The target was ferrous iron transport protein A from Piscirickettsia.

Target sequence: MNTSSLQAGTSYKVKKISKNIDKNYRHKLLSMGIMPGSTFRIERVAPLGDPLYIIVKDYALCIRRKELALLELESIL

Starting minibinder sequence: MRVKVSKKLLRRFINKIDELADKKGLSFQDVLMELERRTGVPAKIMMAIIAGGPAKPPVVEETDESITINLPVDIDADKLLEELIAELEELLNQ

This is the structural model for those sequences.
């Protein structure tokens, strides 16, 4: 998915994690609850445009657009 | 508490976080957690400075040079960012 289209107030489902991702980094994403089938909502876009402040389940994360580019996302209404 | 933060310092801070993350194979969020562990500064405060405060609206005022955000604490955000950047620079040299 194109990360430049990510906007506050939108939600996404993680469909796939890129096979090119470093194994340890993939594990860190999984430990944060970012895995195929999980969902998140974009709460805010930082005033400088990056990173994004997202909500996964009940907790917030700052995540860079380039970090999200490692994921295949499906928009949820 | 209305807290003013320089955009130049904020961009430096974000860029240093990204630099350390890339060098160490960490996520952006992991670096924030490491800073919290090393400095005692709550990650939530750093996240609020980066992404706007938790209040609505998260950014109260914006100029070409600065943003003003609502935080639950009264702090000198620029001084804090300078100290955090220095910590990141130390970590980059290890």
């Amino acid at each position: 998915m194109n990360t430049s289209s990510l906007q506050a107030g939108t939600s996404y489902k993680v469909k796939k994690i890129s096979k090119n991702i470093d194994k340890n980094y993939r594990h860190k994403l999984l430990s944060m609850g970012i895995m195929p089938g999980s969902t998140f909502r974009i709460e805010r876009v930082a005033p400088l445009g990056d990173p994004l402040y997202i909500i996964v389940k009940d907790y917030a994360l700052c995540i860079r657009r380039k970090e999200l580019a490692l994921l295949e996302l499906e928009s949820i209404l | 508490m209305r807290v003013k933060v320089s955009k130049k310092l904020l961009r430096r801070f974000i860029n240093k976080i990204d630099e350390l993350a890339d060098k160490k194979g960490l996520s952006f969020q992991d670096v924030l957690m490491e800073l919290e562990r090393r400095t005692g500064v709550p990650a939530k405060i750093m996240m609020a400075i980066i992404a706007g405060g938790p209040a609505k609206p998260p950014v109260v005022e914006e100029t070409d040079e600065s943003i003003t955000i609502n935080l639950p604490v009264d702090i000198d955000a620029d001084k804090l960012l300078e100290e955090l950047i220095a910590e990141l620079e130390e970590l980059l040299n290890q």

All structures and effects on binding described here were computed predictions, not laboratory measurements.

The first variant changed the binder from D to N at position 18 and A to L at position 51. D18, in helix 1, had formed salt bridges with target R64 and K66, while A51, in helix 3, had touched target Y53 and made a backbone hydrogen bond to R44. Predicted affinity decreased, so the starting design remained the parent, the best design so far. N18 only grazed target R64, whereas L51 kept the alanine's contacts and added A46. Either the lost charge or the extra bulk could have been responsible.

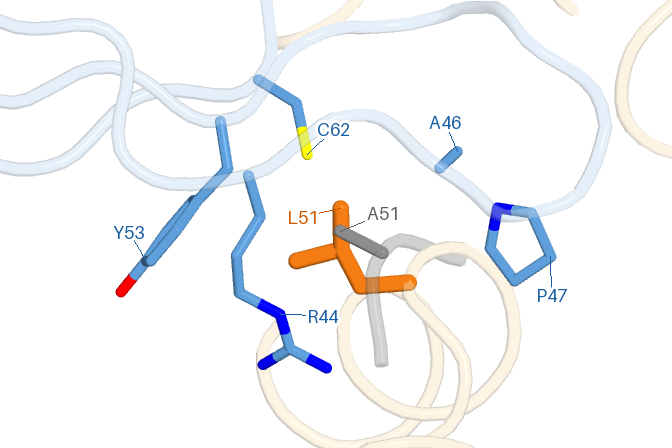
A to L at position 51 near target R44, A46 and Y53, with the old side chain gray, the new one orange and target residues blue. Throughout, dashed lines are the polar contacts of just the one model drawn; only those that persist from model to model count as bonds in the text.

Next came Q to N at position 29, D to E at position 30 and P to E at position 58. In helix 2, Q29 had touched target M32 and L61 and hydrogen-bonded to the C62 backbone, while D30 had paired with target K28. The loop residue P58 had rested on target R44. This was a much poorer predicted binder and was dropped. E30 kept the salt bridge, but N29 lost the hydrogen bond and E58 made no lasting contact, two plausible sources of the decline.

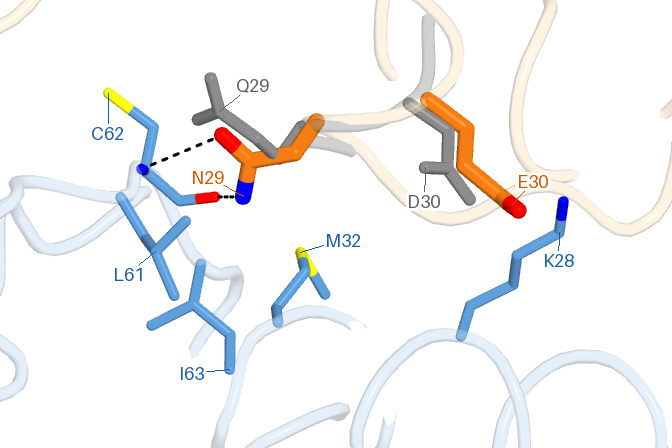
Q to N at position 29 and D to E at position 30, with target K28, M32, L61 and C62.

Two loop replacements followed, G to N at position 25 and A to G at position 55. G25 had brushed target Y25 and K28, and A55 had lacked a steady partner. The variant outperformed the parent in silico and took its place. N25 lay lightly against target D22, N24 and Y25, and binder A51 gained contact with target A46. An amide may have suited that polar patch, or glycine may have relaxed its loop, but the contacts gave no clear explanation.

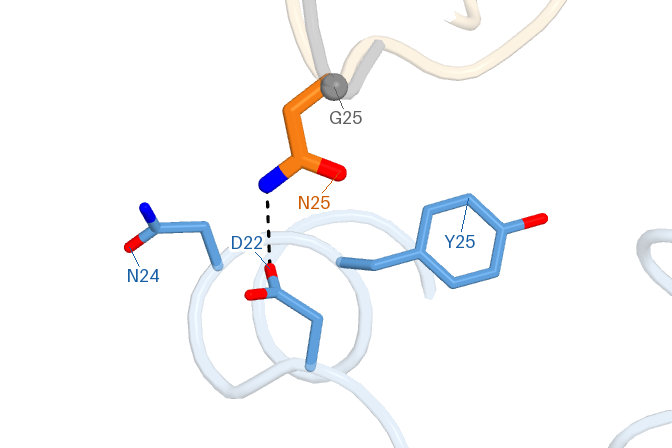
G to N at position 25, beside target D22, N24 and Y25.

The new parent received L to N at position 26, F to I at position 28 and A to I at position 51. L26 had skimmed the target from a loop. F28, in helix 2, had lain against target P51, C62 and R64, with a backbone hydrogen bond to E67, and A51 had met target R44, A46 and Y53. A weaker binder was predicted, and the parent stayed. N26 remained peripheral, I28 lost target C62 and E67, and I51 kept only Y53. The branched isoleucines may have fitted poorly where a flat ring and a methyl group had sat.

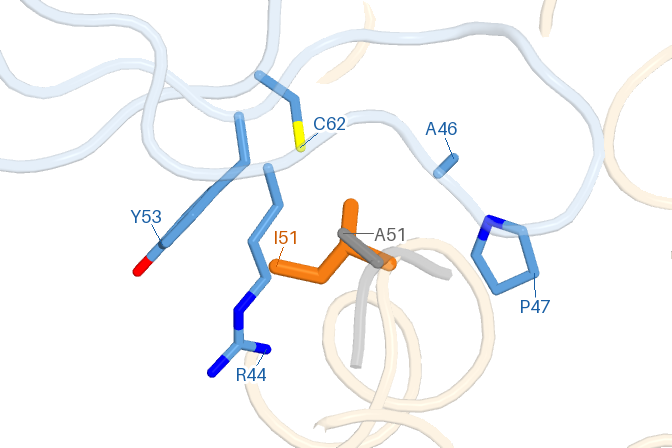
A to I at position 51, with target R44, A46 and Y53.

Another variant paired M to Q at position 47 with I to L at position 67. From helix 3, M47 had spanned target Y53, A60, L61 and C62, while I67, in strand 3, had touched target P47. Predicted affinity was essentially unchanged, and the variant was not adopted. Q47 held target Y53 and C62 and hydrogen-bonded to the A60 backbone, and L67 still reached P47. The new polar bond perhaps offset the reduced hydrophobic packing.

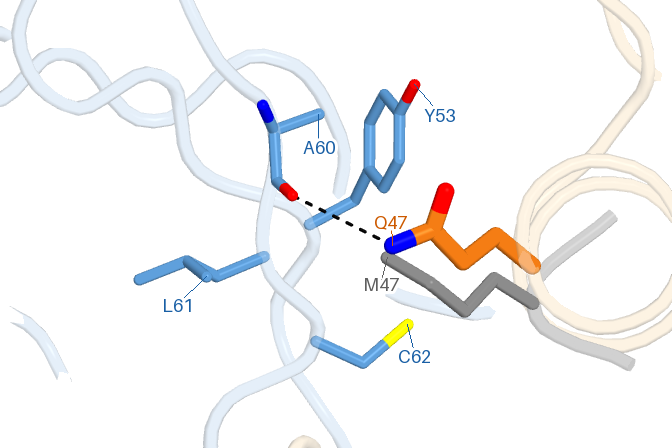
M to Q at position 47, against target Y53, A60, L61 and C62.

Q to N at position 29 and D to E at position 30 returned, now with I to F at position 50. In the parent, Q29 had engaged target L61 and the C62 backbone, D30 had touched target K28, and I50, in helix 3, had covered target P51. Predicted affinity decreased sharply, and the variant was discarded. This time N29 kept its hydrogen bond while E30 lost steady contact. F50 added target C62, but binder D22 lost its salt bridges to target R64 and K66, suggesting that the larger ring may have shifted the binder.

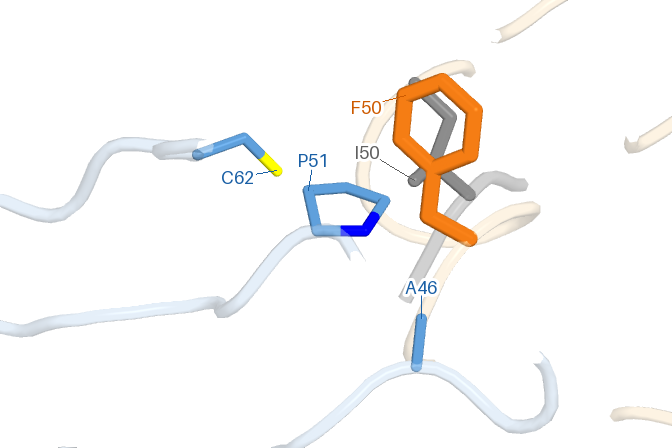
I to F at position 50, near target A46, P51 and C62.

D to A at position 22 was combined with L to G at position 26 and Q to V at position 29. Binder D22, in helix 1, had paired with target R64 and K66, L26 had made only glancing contacts, and Q29 had held target L61 and C62. The variant underperformed badly in silico and was set aside. Neither A22 nor G26 engaged the target, and V29 reached only M32. Losing both the salt bridges and the glutamine's hydrogen bond probably contributed.

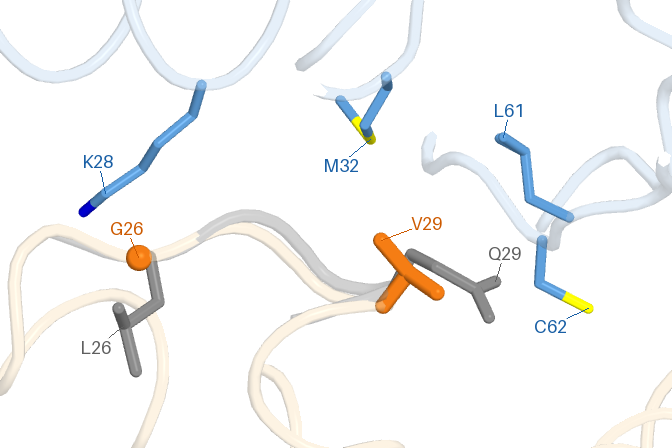
Q to V at position 29 and L to G at position 26, with target K28, M32, L61 and C62.

The binder's loops then received N to Y at position 25, G to Q at position 52 and P to K at position 54. N25 had brushed target D22, N24 and Y25, G52 had made a backbone hydrogen bond to target R44, and P54 had had no stable contact. The result was expected to be a far weaker binder and was not kept. All three new residues merely grazed the target, the hydrogen bond disappeared, and binder K7 and L10 left target L48. Glycine and proline strongly influence backbone shape, so replacing them may have distorted the loop.

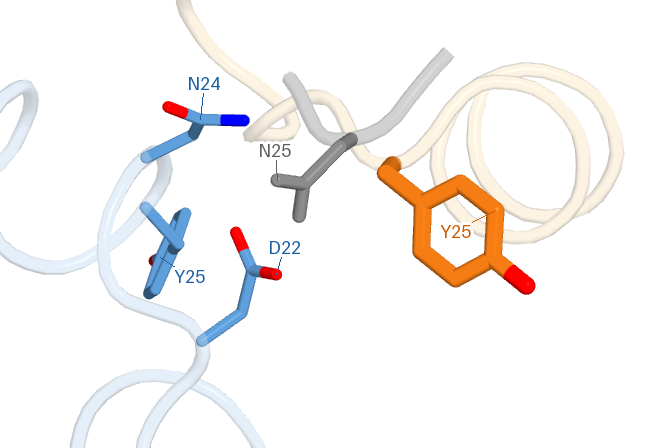
N to Y at position 25, beside target D22, N24 and Y25.

D to Y at position 22 and Q to W at position 29 put aromatic rings where the binder had paired with target R64 and K66 and hydrogen-bonded to the C62 backbone. Predicted affinity decreased greatly, leaving the parent in place. Y22 found no steady partner. W29 lay against target M32, L61 and C62 without the hydrogen bond, and binder L32 lost its contact with C62. Broader packing apparently could not make up for the missing polar interactions.

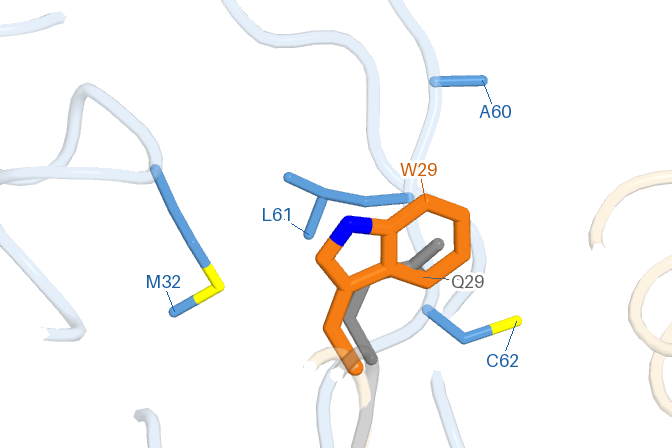
Q to W at position 29, with target M32, A60, L61 and C62.

S to T at position 27 was tried with D to E at position 30. S27, in the loop before helix 2, had touched target M32, and D30 had met target K28 without a salt bridge in this parent. The variant was a better predicted binder, and both replacements were carried forward. T27 contacted target Y25 as well as M32, and E30 formed a salt bridge with K28. Threonine's extra methyl group and glutamate's longer reach could each have helped.

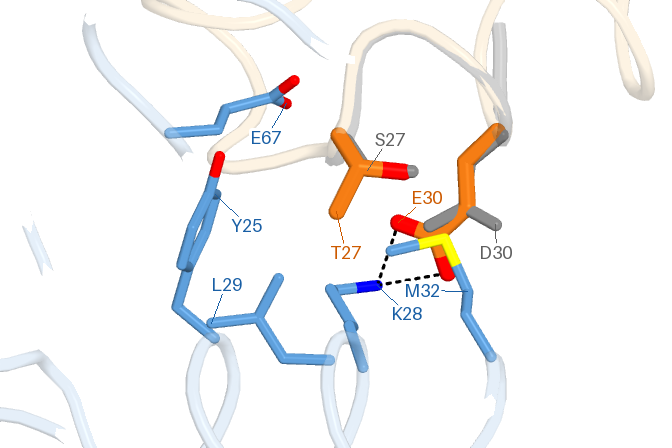
S to T at position 27 and D to E at position 30, with target Y25, K28 and M32.

The following variant carried L to K at position 10 and M to G at position 47. L10, in helix 1, had rested on target L48, and M47 had covered target Y53, A60, L61 and C62. It underperformed by a wide margin in silico and was dropped. K10 moved to target P47, and G47 scarcely reached Y53 and C62. Removing the methionine side chain probably left a gap, although placing a charge beside a hydrophobic target loop may also have mattered.

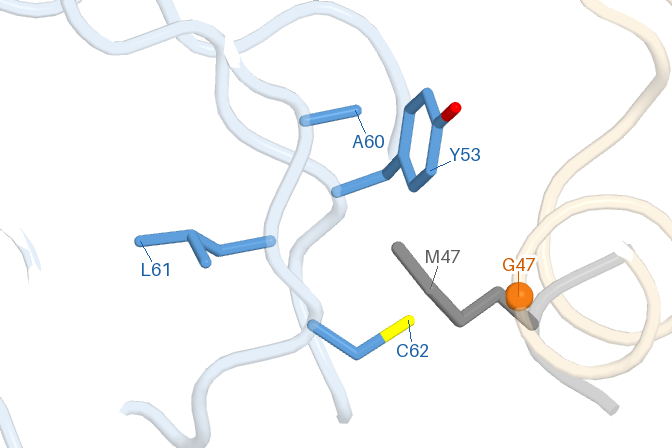
M to G at position 47, facing target Y53, A60, L61 and C62.

D to W at position 18, T to N at position 27 and E to Q at position 30 were made together. D18 had paired with target R64 and K66, T27 had touched target Y25 and M32, and E30 had paired with target K28. A much weaker binder was predicted, so none was kept. W18 spread across target P51, C62, I63 and R64, while binder F28 lost R64, N27 made only faint contact and Q30 disengaged. The tryptophan may have crowded F28 while the other replacements loosened the start of helix 2.

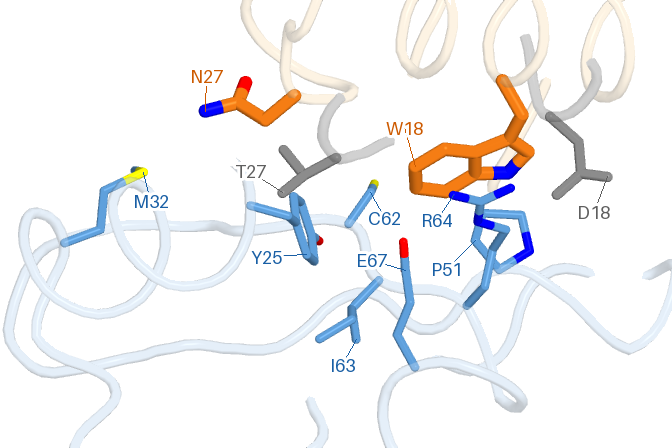
D to W at position 18 and T to N at position 27, with target Y25, M32, P51 and R64.

N to G at position 25 and T to S at position 27 restored two starting residues. In this parent, N25 had hydrogen-bonded to target D22 and touched Y25, while T27 had contacted target Y25 and M32. Predicted affinity decreased, and the parent was retained. G25 lost the hydrogen bond, and S27 kept only target Y25. This supported the value of N25 and T27 as a pair without separating their contributions.

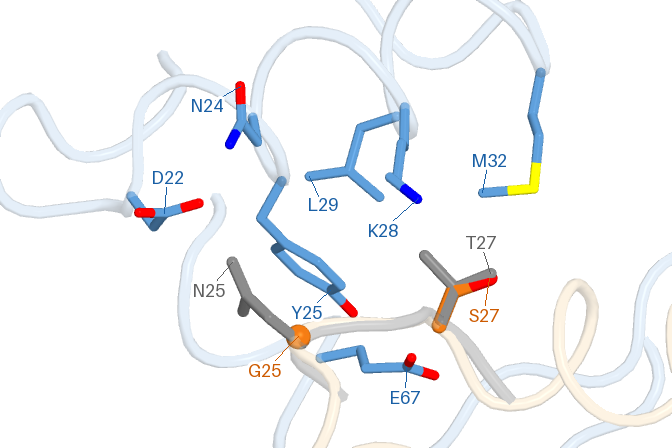
T to S at position 27 and N to G at position 25, with target D22, Y25 and M32.

A further variant combined R to K at position 11, E to L at position 30 and I to Y at position 50. The old residues had contacted target L48, K28 and P51, respectively. It was a far poorer predicted binder and was discarded. K11 still touched target L48, L30 met K28 without a salt bridge, and Y50 reached both P51 and C62. The lost charge may have hurt, and the resemblance to the phenylalanine variant suggested limited room for a ring at position 50.

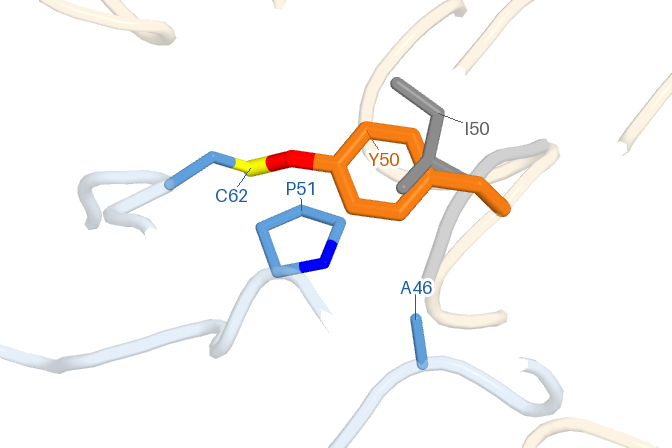
I to Y at position 50, near target A46, P51 and C62.

R to L at position 11 came with M to W at position 47. R11 had leaned on target L48, and M47 had occupied the patch of target Y53, A60, L61 and C62. The decrease in predicted affinity was large, and the parent stood. L11 preserved its contact, but W47 lost target A60 and L61, and binder A51 lost its hydrogen bond to target R44. A rigid indole probably could not follow this surface as flexible methionine or glutamine had.

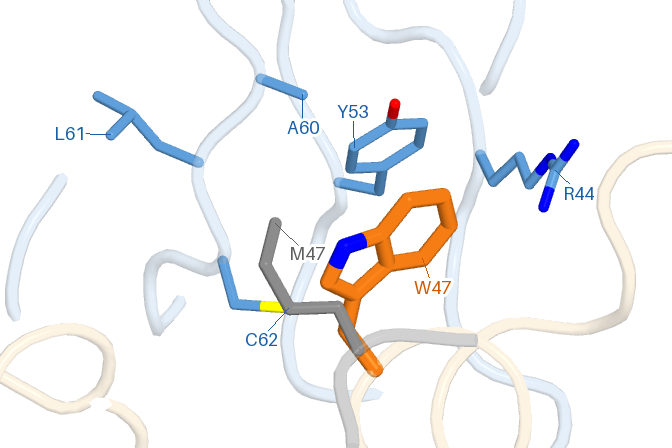
M to W at position 47, with target R44, Y53, A60, L61 and C62.

Neighbours in helix 2 were replaced next, F to I at position 28 and Q to V at position 29. F28 had engaged target P51, C62, R64 and E67, and Q29 had held target L61 and the C62 backbone. In silico, the variant underperformed severely and was set aside. I28 retained only target P51 and R64, V29 hardly reached C62, and binder L32 also lost C62. The shorter, branched side chains seemed unable to hold the helix against that target strand.

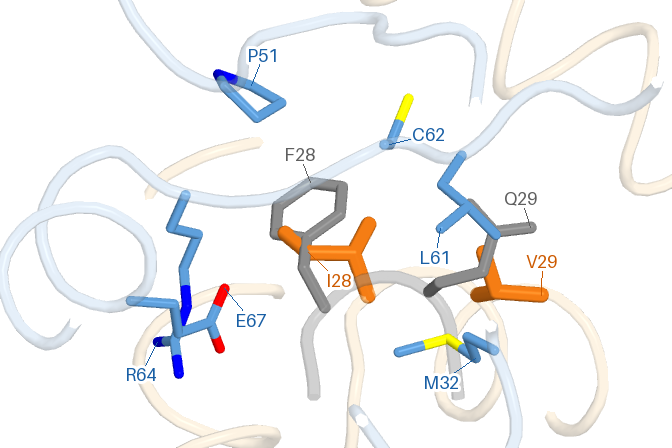
F to I at position 28 and Q to V at position 29, with target P51, L61, C62 and R64.

T to R at position 27 and I to E at position 50 introduced charges where T27 had touched target Y25 and M32 and I50 had covered target P51. This variant was expected to be a much weaker binder and was not adopted. Its placement on the target was too uncertain for contacts to be assigned. Burying charge against these largely nonpolar surfaces was a possible cause, inferred from chemistry alone.

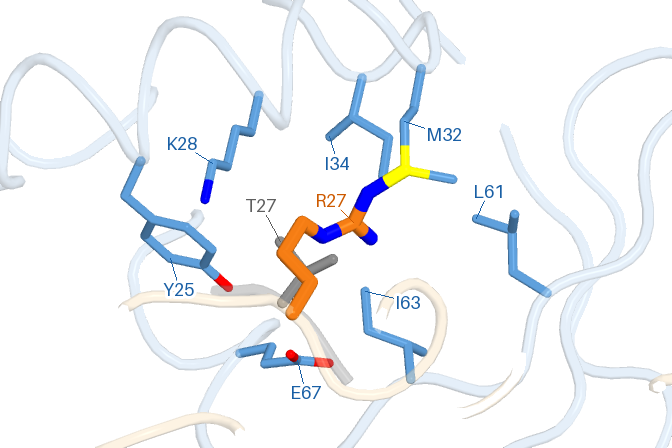
T to R at position 27, with target Y25, K28 and M32.

D to S at position 18 was joined by L to M at position 26 and I to L at position 67. D18 had formed salt bridges with target R64 and K66, L26 had skimmed target Y25, K28, R64 and E67, and I67 had touched target P47. Predicted affinity increased, and this variant became the parent. S18 touched target R64 without either salt bridge, M26 and L67 kept their predecessors' contacts, and binder V59 gained target P47. These contacts did not clearly explain the gain, but a charge at position 18 was evidently dispensable in this combination.

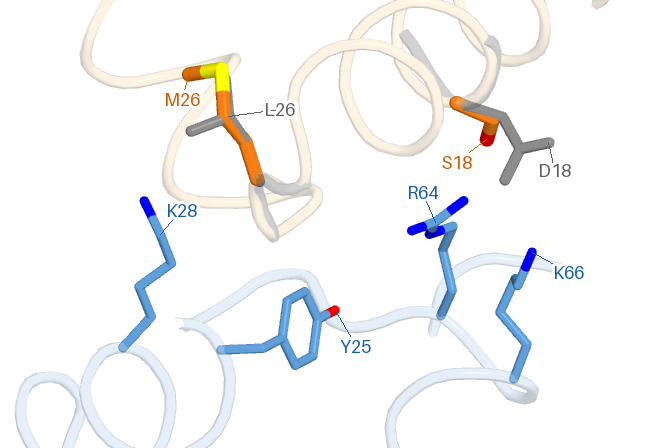
L to M at position 26 and D to S at position 18, with target Y25, K28, R64 and K66.

That variant was the best overall, a far better predicted binder than the starting design, with a confidently modelled interface. It differed from the start in carrying S18, N25, M26, T27, E30, G55 and L67.

Final sequence: MRVKVSKKLLRRFINKISELADKKNMTFQEVLMELERRTGVPAKIMMAIIAGGPGKPPVVEETDESLTINLPVDIDADKLLEELIAELEELLNQ

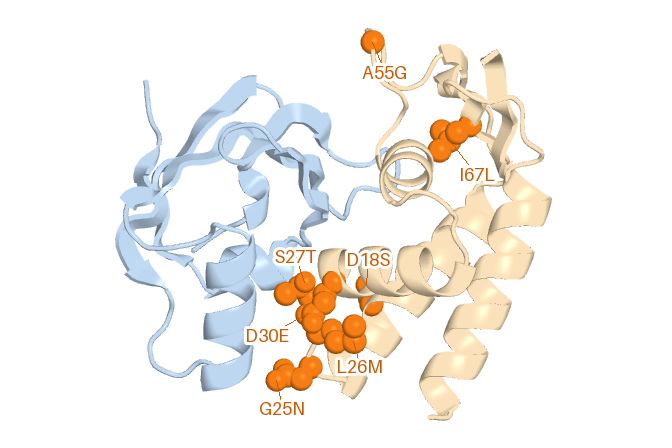
The whole final complex, with the target pale blue, the binder pale orange and side chains that differ from the start as orange spheres.

The predictions favored a closely fitted core over target P51, Y53 and the strand from A60 to C62. On the binder, that meant phenylalanine at position 28, glutamine at 29 to reach the target's C62 backbone, aliphatic residues at 32 and 50, and a flexible chain at 47, where glutamine appeared able to stand in for methionine. Small residues at 51 and 52 offered backbone hydrogen bonds to target R44, which also supported binder P58. Binder L10, R11, V59 and L67 covered target P47 and L48.

Around this core, the predictions favored acidic residues at binder positions 22, facing target R64 and K66, and 30, facing target K28. They also favored asparagine at 25 with threonine at 27, along target D22, Y25 and M32, and accepted a small, neutral serine at 18. Because every variant combined replacements, the choices to avoid remained inferences: any of the tested substitutes for Q29, isoleucine at 28, glycine or tryptophan at 47, rings or charge at 50, added bulk at 51 or 52, and loss of the acids at 22 and 30.